# Designing a nanobody against the SUVH9 YDG domain

An exposed phenylalanine on a β-strand marks this site on the YDG domain of SUVH9, a histone-lysine N-methyltransferase family member from Arabidopsis thaliana. Nearby, a loop offers histidine, arginine and leucine side chains. The binder is a 126-residue nanobody (VHH). All structures and binding outcomes here are computed rather than measured.

Target sequence: GSIPGVQVGDIFFFRFELCVMGLHGHPQSGIDFLTGSLSSNGEPIATSVIVSGGYEDDDDQGDVIMYTGQGGQDRLGRQAEHQRLEGGNLAMERSMYYGIEVRVIRGLKYENEVSSRVYVYDGLFRIVDSWFDVGKSGFGVFKYRLER

Starting nanobody: EVQLVESGGGVVQPGGSLRLSCAASGFTISEYDMYWYRQAAGIERELIASIESDGYTAYVKSVKGRFTISRDNSENTMYLQMNSLRAEDTGLYYCAKTLGPGGSYYSGSPDGYLYWGQGTLVTVSS

Computed backbone of the complex, before any changes:
Amino acid sequence: GSIPGVQVGDIFFFRFELCVMGLHGHPQSGIDFLTGSLSSNGEPIATSVIVSGGYEDDDDQGDVIMYTGQGGQDRLGRQAEHQRLEGGNLAMERSMYYGIEVRVIRGLKYENEVSSRVYVYDGLFRIVDSWFDVGKSGFGVFKYRLER
Amino acid sequence: EVQLVESGGGVVQPGGSLRLSCAASGFTISEYDMYWYRQAAGIERELIASIESDGYTAYVKSVKGRFTISRDNSENTMYLQMNSLRAEDTGLYYCAKTLGPGGSYYSGSPDGYLYWGQGTLVTVSS
């Protein structure tokens, strides 16, 4: 859900600020979720995602996001296994199933520094579809279509 | 000895339905991630559906909403219910399992880390 005192377009310079404001509590993962033990029905529920690269979709205003699930990479960052519905991936699927909106935060380059990023809160999106997508590697990754 | 034996293929008209079976022996299917793949003439095998050891299912976009993967652990058998069949669904259908329990893989290639059945032919034609 939305966070009181935070508006669409608000800018944050560190991921830690997202945690303090309650926008995105996971320090490392792009998917933040309530674990099954914390949800009312015992299932994991996604609450926010961090999206890299800004408006990469075919929507001019960024109202549609194609989000890629996590997992299955080797130590060199290459996809080496099919992704599984577990952790954040399952949480995204469950939020889609129950119609629970997720907060979207976009990580954008702010200055001409290689590792510098700012984070922009972009409001609530609904996960409207998910599927297994098989890329050039031959391994399946989950795709989630988010719409404002 | 590990075996996967597909059955249930056949000729069906567009819009029809088929149910494929994958009878497993030599292992307990509920301990492994299991998959259905298909292979049309002239192209490589493509993943179409999965069922994880804990029971969660996933589908590629082209079959989602039309196909349903399931299993009966007491019969050690996985199924693929195929509805609303189209000519593009024609192909050889394989079941497959991971080499290790759960979703464990031992190589960097899907072809090198799955155990495969022999395939069952589905032909959708009028």

Numbering runs sequentially along each chain, not by an antibody scheme. Target residues are marked as such, and all others belong to the nanobody.

In the starting model, framework residues L47 and V60 join A58 of CDR2 around target F132, whose backbone hydrogen-bonds to that of Y59. Along the same strand, K61 rests on target W131 and K64 pairs with target D129. D33 and E52 form salt bridges with target R84, while Y35 and Y37 meet target H82. In CDR3, P110 and Y113 lie against target F139.

Each variant is built on and compared with the parent, meaning the best design so far.

## S53E+P110T

What does S53E+P110T do to predicted affinity? It leaves it about the same.

In CDR2, the longer, acidic E53 turns a glancing contact with target R84 into a salt bridge. In CDR3, T110 keeps proline's contact with target F139 but loses target G138, while Y113 gains packing against target E81 and H82. The gains and losses may cancel, and the parent stays.

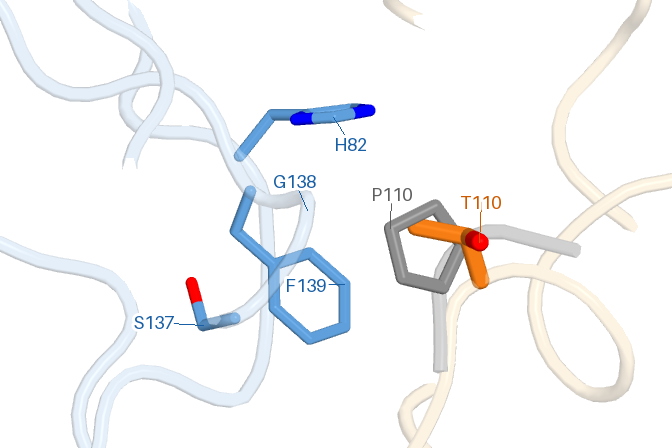
P110T near target H82, G138 and F139, with the old side chain gray, the new one orange and target residues blue. Dashes in these pictures mark polar contacts in a single prediction; some don't hold up in repeat predictions, and the text doesn't count them.

## Y56V+P110I

Is modelled binding up, down or flat after Y56V+P110I? Sharply down.

The parent's Y56, in CDR2, covers target L85 and L90, and P110 lies against target G138 and F139. The variant cannot be placed reliably. Valine may be too short to cover both leucines, although either mutation could be responsible.

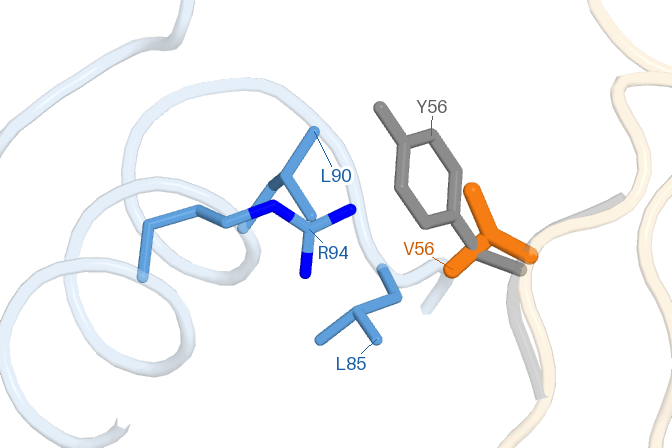
Y56V with target L85, L90 and R94.

## E52V+S109Y

Is E52V+S109Y expected to weaken the interaction? Yes, greatly.

E52 in CDR2 packs against target R84 and L85, pairing with the arginine's charge and hydrogen-bonding to the leucine's backbone. Valine can do neither polar job, which may explain why no dependable pose emerges. S109 in CDR3 only grazes target F139, but a tyrosine there could also interfere.

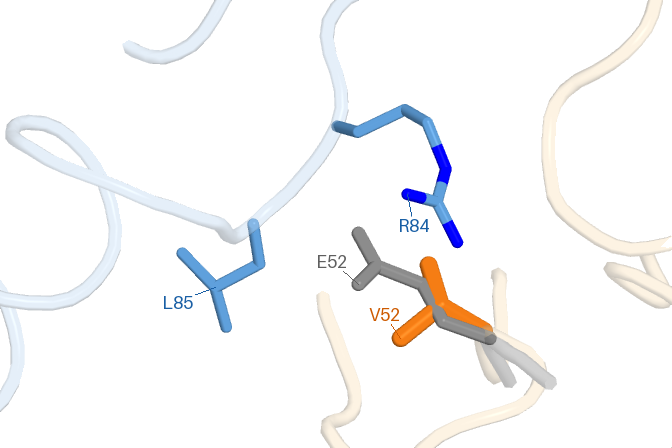
E52V beside target R84 and L85.

## Y59V+G108D

Is the nanobody predicted to bind worse than its parent after Y59V+G108D? Yes, probably.

V59 keeps the hydrogen bond to target F132, which uses only backbone atoms. Position 108 in CDR3 goes from brushing target A80 and F139 to brushing target R78, S137 and F139. Other contacts appear, including a salt bridge from D54 to target R84, so the contacts do not explain the likely decline.

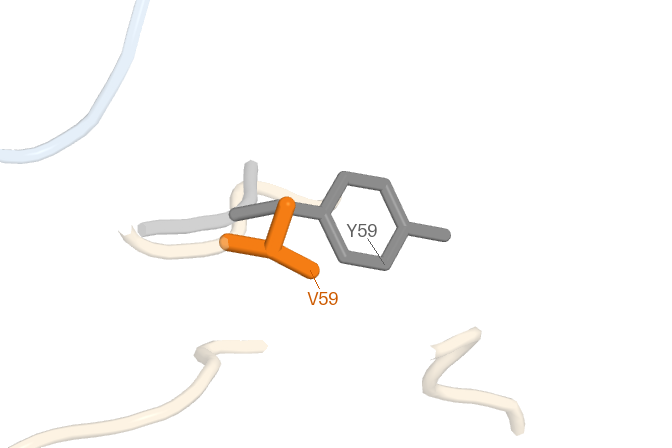
Close-up of Y59V.

## Y35E+S107L

Is Y35E+S107L likely to strengthen binding? No, it is predicted to weaken it severely.

Y35 in CDR1 rests against target H82, whereas S107 in CDR3 hardly reaches target A80. The variant has no trustworthy placement. Trading an aromatic packing surface for a negative charge is a plausible cause, though its effect cannot be separated from that of the leucine.

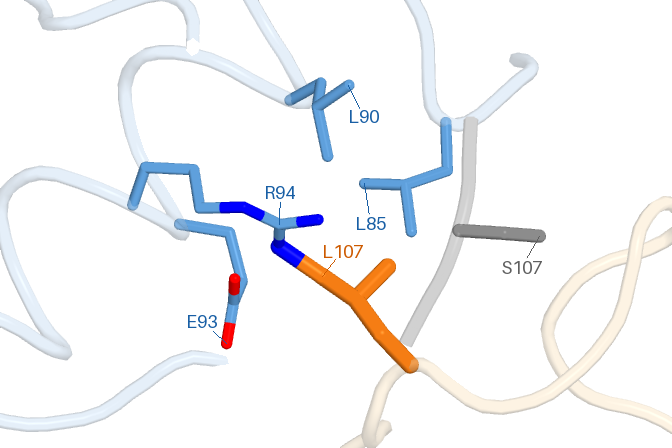
S107L with target L85, L90, E93 and R94, the parent overlaid on the variant's pose.

## Y105G+Y106S

Is the interaction likely to be reinforced by Y105G+Y106S? Yes, the prediction improves.

Two large rings leave CDR3. Y105 packs against target E81, which G105 only skims, and position 106 has no lasting contact before or after. New contacts do not explain the gain, but a less bulky, more flexible loop may settle more easily. This variant becomes the parent.

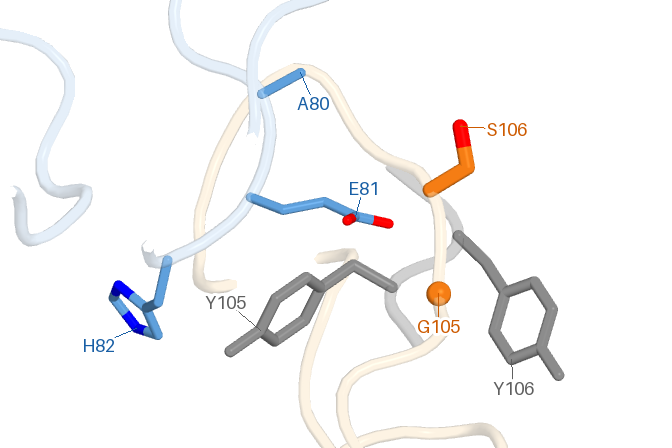
Y105G+Y106S near target A80, E81 and H82.

## D54A+G108S

What does D54A+G108S do to computed affinity? It leaves it essentially alone.

A54 in CDR2 gives up aspartate's faint contact with target R84. S108 grazes target S137 as well as target F139, which glycine already brushes. S50 gains packing against target F132, and the backbones of S104 and G105 hydrogen-bond to target E81. These additions bring no clear benefit, and neither mutation is kept.

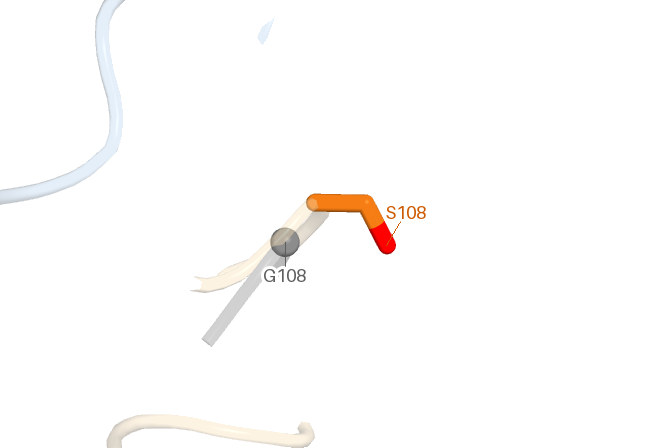
Close-up of G108S.

## D33Q+S107M

Does predicted binding go up, go down or stay flat after D33Q+S107M? Up, slightly.

In CDR1, Q33 replaces the salt bridge to target R84 with a hydrogen bond and packing, which suit its longer, neutral side chain. M107 loses serine's light contacts with target A80 and F139. Elsewhere, S50 meets target F132, and Y56 hydrogen-bonds to target E43 and leans on target R94. Either mutation could supply the small gain, and both enter the parent.

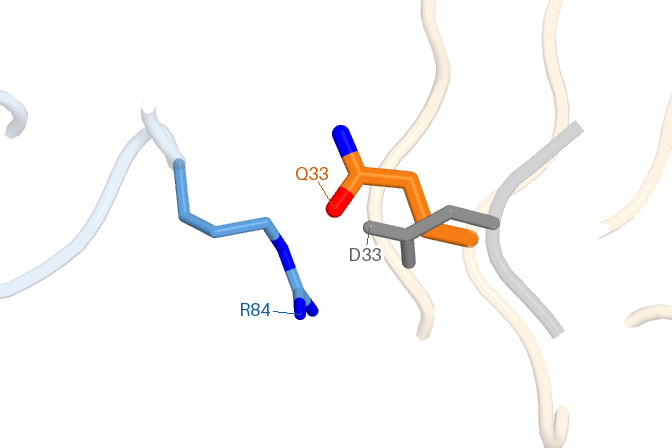
D33Q beside target R84.

## Q33D+G100K

Does Q33D+G100K weaken the modelled interaction? No, it is essentially unaffected.

D33 restores the salt bridge to target R84 in place of glutamine's contacts, and position 100 in CDR3 still has no steady partner. L47 loses target H82, S50 loses target F132 and Y56 loses target E43. New packing of M107 on target D74 and Y113 on target F139 may compensate. The parent is unchanged.

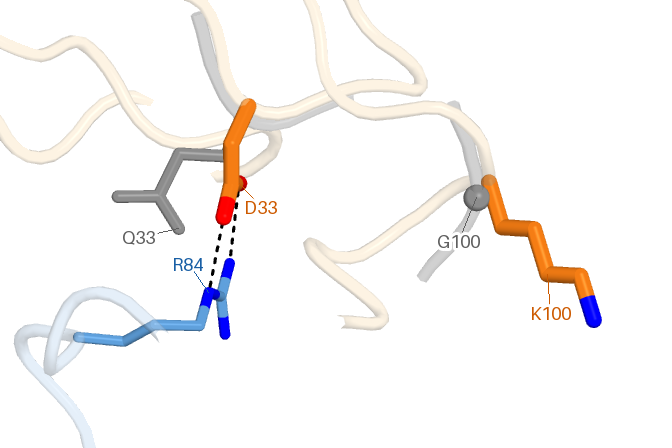
Q33D+G100K with target R84.

## Q33D+P110A

Is the nanobody a worse binder than its parent after Q33D+P110A? No, it is predicted to bind about the same.

D33 again pairs with target R84, and the same L47, S50 and Y56 contacts disappear. A110 preserves the packing against target G138 and F139, suggesting that proline's ring is dispensable. New hydrogen bonds from S106 and Y113 to the backbones of target A80 and H82, respectively, may offset the losses. The parent stays.

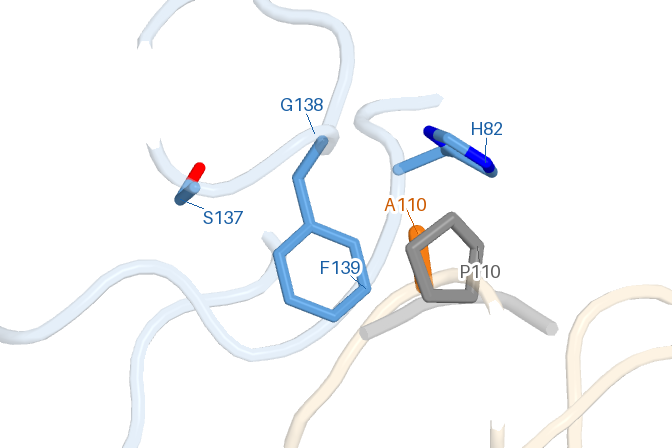
P110A near target H82, S137, G138 and F139.

## G105Y+D111G

Is G105Y+D111G likely to strengthen binding? No, predicted binding is far weaker.

In the parent's CDR3, G105 just reaches target A80 and D111 has no stable target contact. The variant's pose is too uncertain to interpret. Because the starting design accommodates Y105, suspicion falls on D111G or the combination, perhaps through a change in loop shape.

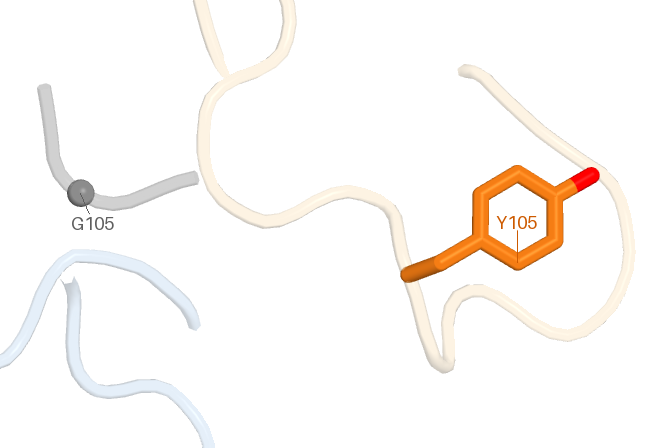
G105Y, with the parent overlaid on the variant's pose.

## Q33D+D54A

Is the interaction likely to be reinforced by Q33D+D54A? No, it is expected to be undermined.

D33 trades glutamine's hydrogen bond and packing for the salt bridge to target R84, while position 54 has no steady contact in either form. The same L47, S50 and Y56 contacts go, and S106 gains packing against target E81. Both mutations have appeared in neutral variants, so the contacts offer no clear reason for this decline.

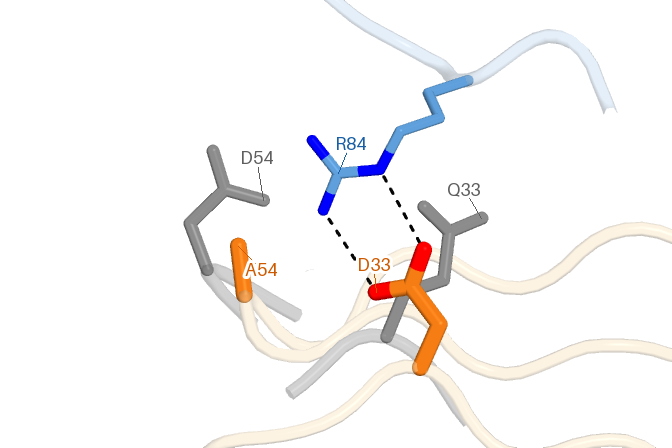
Q33D+D54A with target R84.

## Q33E+G103Q

What does Q33E+G103Q do to predicted affinity? It reduces it drastically.

The parent's Q33 engages target R84, and G103 in CDR3 lightly touches target E81. No convincing pose is found for the variant. Glutamate would ordinarily complement arginine, so charge alone is a poor explanation. Its geometry may be unsuitable, or the loop may need glycine's freedom at 103.

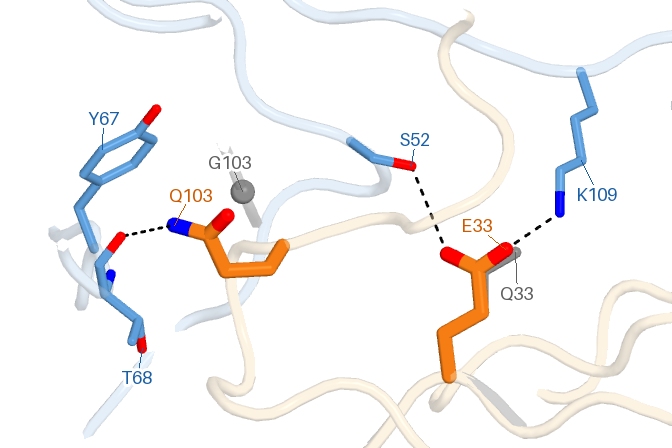
Q33E+G103Q with target S52, Y67, T68 and K109, the parent overlaid on the variant's pose.

## P101D+P110H

Is computed binding up, down or flat after P101D+P110H? Far down.

Both prolines belong to CDR3, where P101 skims target R84 and P110 rests on target G138 and F139. Without them, the nanobody has no reliable placement. Position 110 has accepted threonine and alanine, so lost backbone restraint at 101 is a candidate cause, although histidine may contribute.

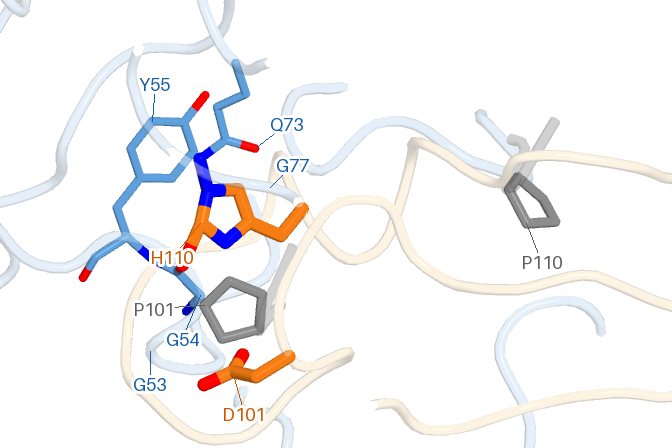
P101D+P110H with target G53, G54, Y55, Q73 and G77, the parent overlaid on the variant's pose.

## D54A+M107P

Does D54A+M107P weaken the interaction? No, it is predicted to tighten.

Position 54 has no steady contact before or after, and P107 merely brushes target A80, where methionine has no regular partner. The gains lie elsewhere: A58 packs against target L85, and Y113 hydrogen-bonds to the backbone of target H82. Proline may steady CDR3 in a useful shape, since earlier D54A variants show no benefit, but its effect is not isolated. Both mutations pass into the parent.

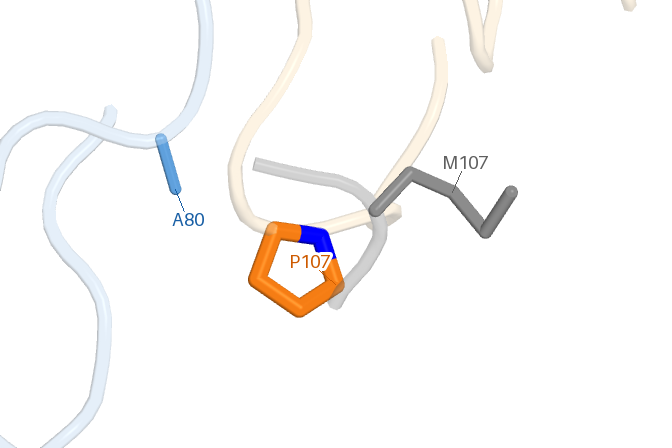
M107P near target A80, the parent overlaid on the variant's pose.

## A58M+P110Y

Is the nanobody expected to bind worse than its parent after A58M+P110Y? No, about the same.

The longer M58 keeps alanine's contacts with target L85, F132 and F142 and extends to target S130 and W131. Y110, however, gives up proline's packing on target G138 and F139. S104 gains hydrogen bonds to target E86, but D111 approaches the like-charged target E81. Target R84 loses its Q33 hydrogen bond and E52 salt bridge, and Y113 releases the backbone of target H82. The exchange appears even, and the parent stays.

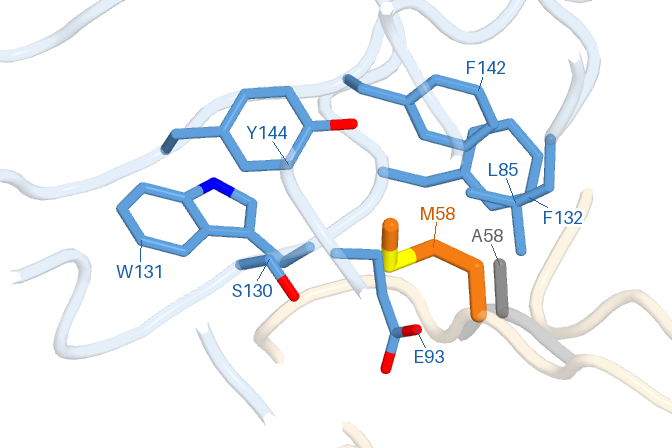
A58M among target L85, S130, W131, F132 and F142.

## E52W+Y59M

Is E52W+Y59M likely to strengthen binding? No, the prediction is much weaker.

The variant cannot be positioned with confidence. Methionine could in principle keep the backbone bond from position 59 to target F132, as valine does. Tryptophan cannot reproduce E52's salt bridge to target R84 and may crowd target L85. Together with the E52V variant, this suggests that the glutamate matters.

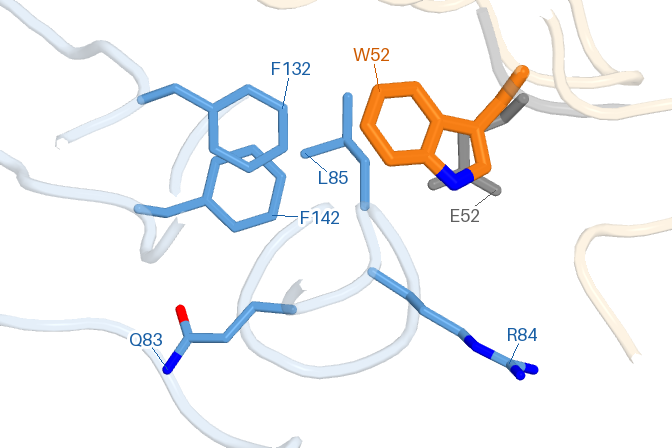
E52W with target Q83, R84, L85, F132 and F142.

## Q33D+Y113W

Is the interaction likely to be reinforced by Q33D+Y113W? No, modelled binding weakens.

Y113 in CDR3 hydrogen-bonds to both the backbone and side chain of target H82. W113 packs against target H82 and keeps target F139, but it lacks tyrosine's hydroxyl and loses those bonds. D33 regains its salt bridge to target R84, again with the L47, S50 and Y56 losses. Either mutation may contribute, and neither is kept.

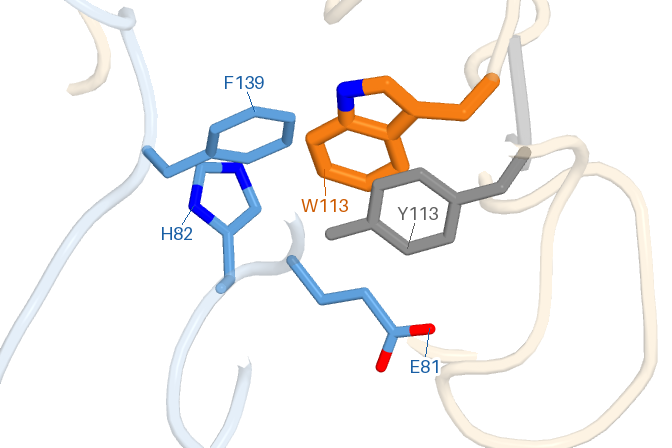
Y113W beside target E81, H82 and F139.

## The resulting design

The best design overall carries D33Q+D54A+Y105G+Y106S+S107P relative to the start. It is predicted to bind far better than the starting nanobody, with moderate confidence in the modelled interface.

Final nanobody: EVQLVESGGGVVQPGGSLRLSCAASGFTISEYQMYWYRQAAGIERELIASIESAGYTAYVKSVKGRFTISRDNSENTMYLQMNSLRAEDTGLYYCAKTLGPGGSGSPGSPDGYLYWGQGTLVTVSS

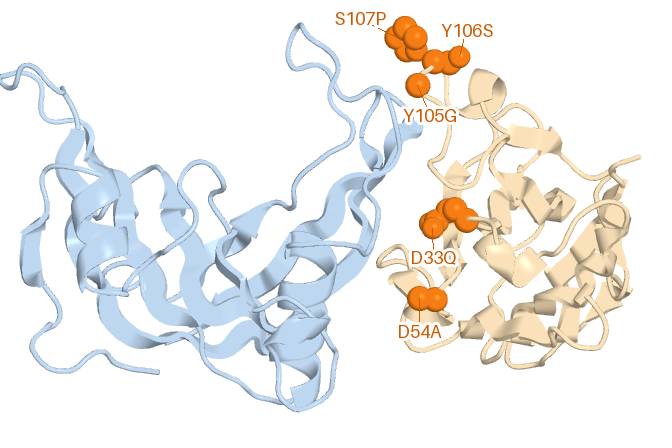
The whole final complex, with the target pale blue, the nanobody pale orange and side chains that differ from the start as orange spheres.

## What this target wants from a binder

The predictions favor a largely nonpolar cradle for target F132, formed by L47, S50, A58 and V60 and backed by the Y59 backbone hydrogen bond. K61 and K64 extend this contact along the strand to target W131 and D129.

At target R84 and L85, they favor an acidic E52, with a hydrogen-bonding glutamine at 33, where aspartate is sometimes comparable. Tyrosines supply both rings and hydroxyls: Y35, Y37 and Y113 surround target H82, and Y56 reaches target E43, L90 and R94. In CDR3, P110 covers target G138 and F139 but tolerates some substitutions, and the favored loop has small residues at 105 and 106 followed by proline.

Because the mutations come in pairs, warnings about single positions are inferences. The predictions argue against hydrophobic replacements for E52 and against giving up the tyrosines at 35, 56 and 113. They also counsel care with P101, G103 and D111, which make little contact with the target but may shape the loop that does.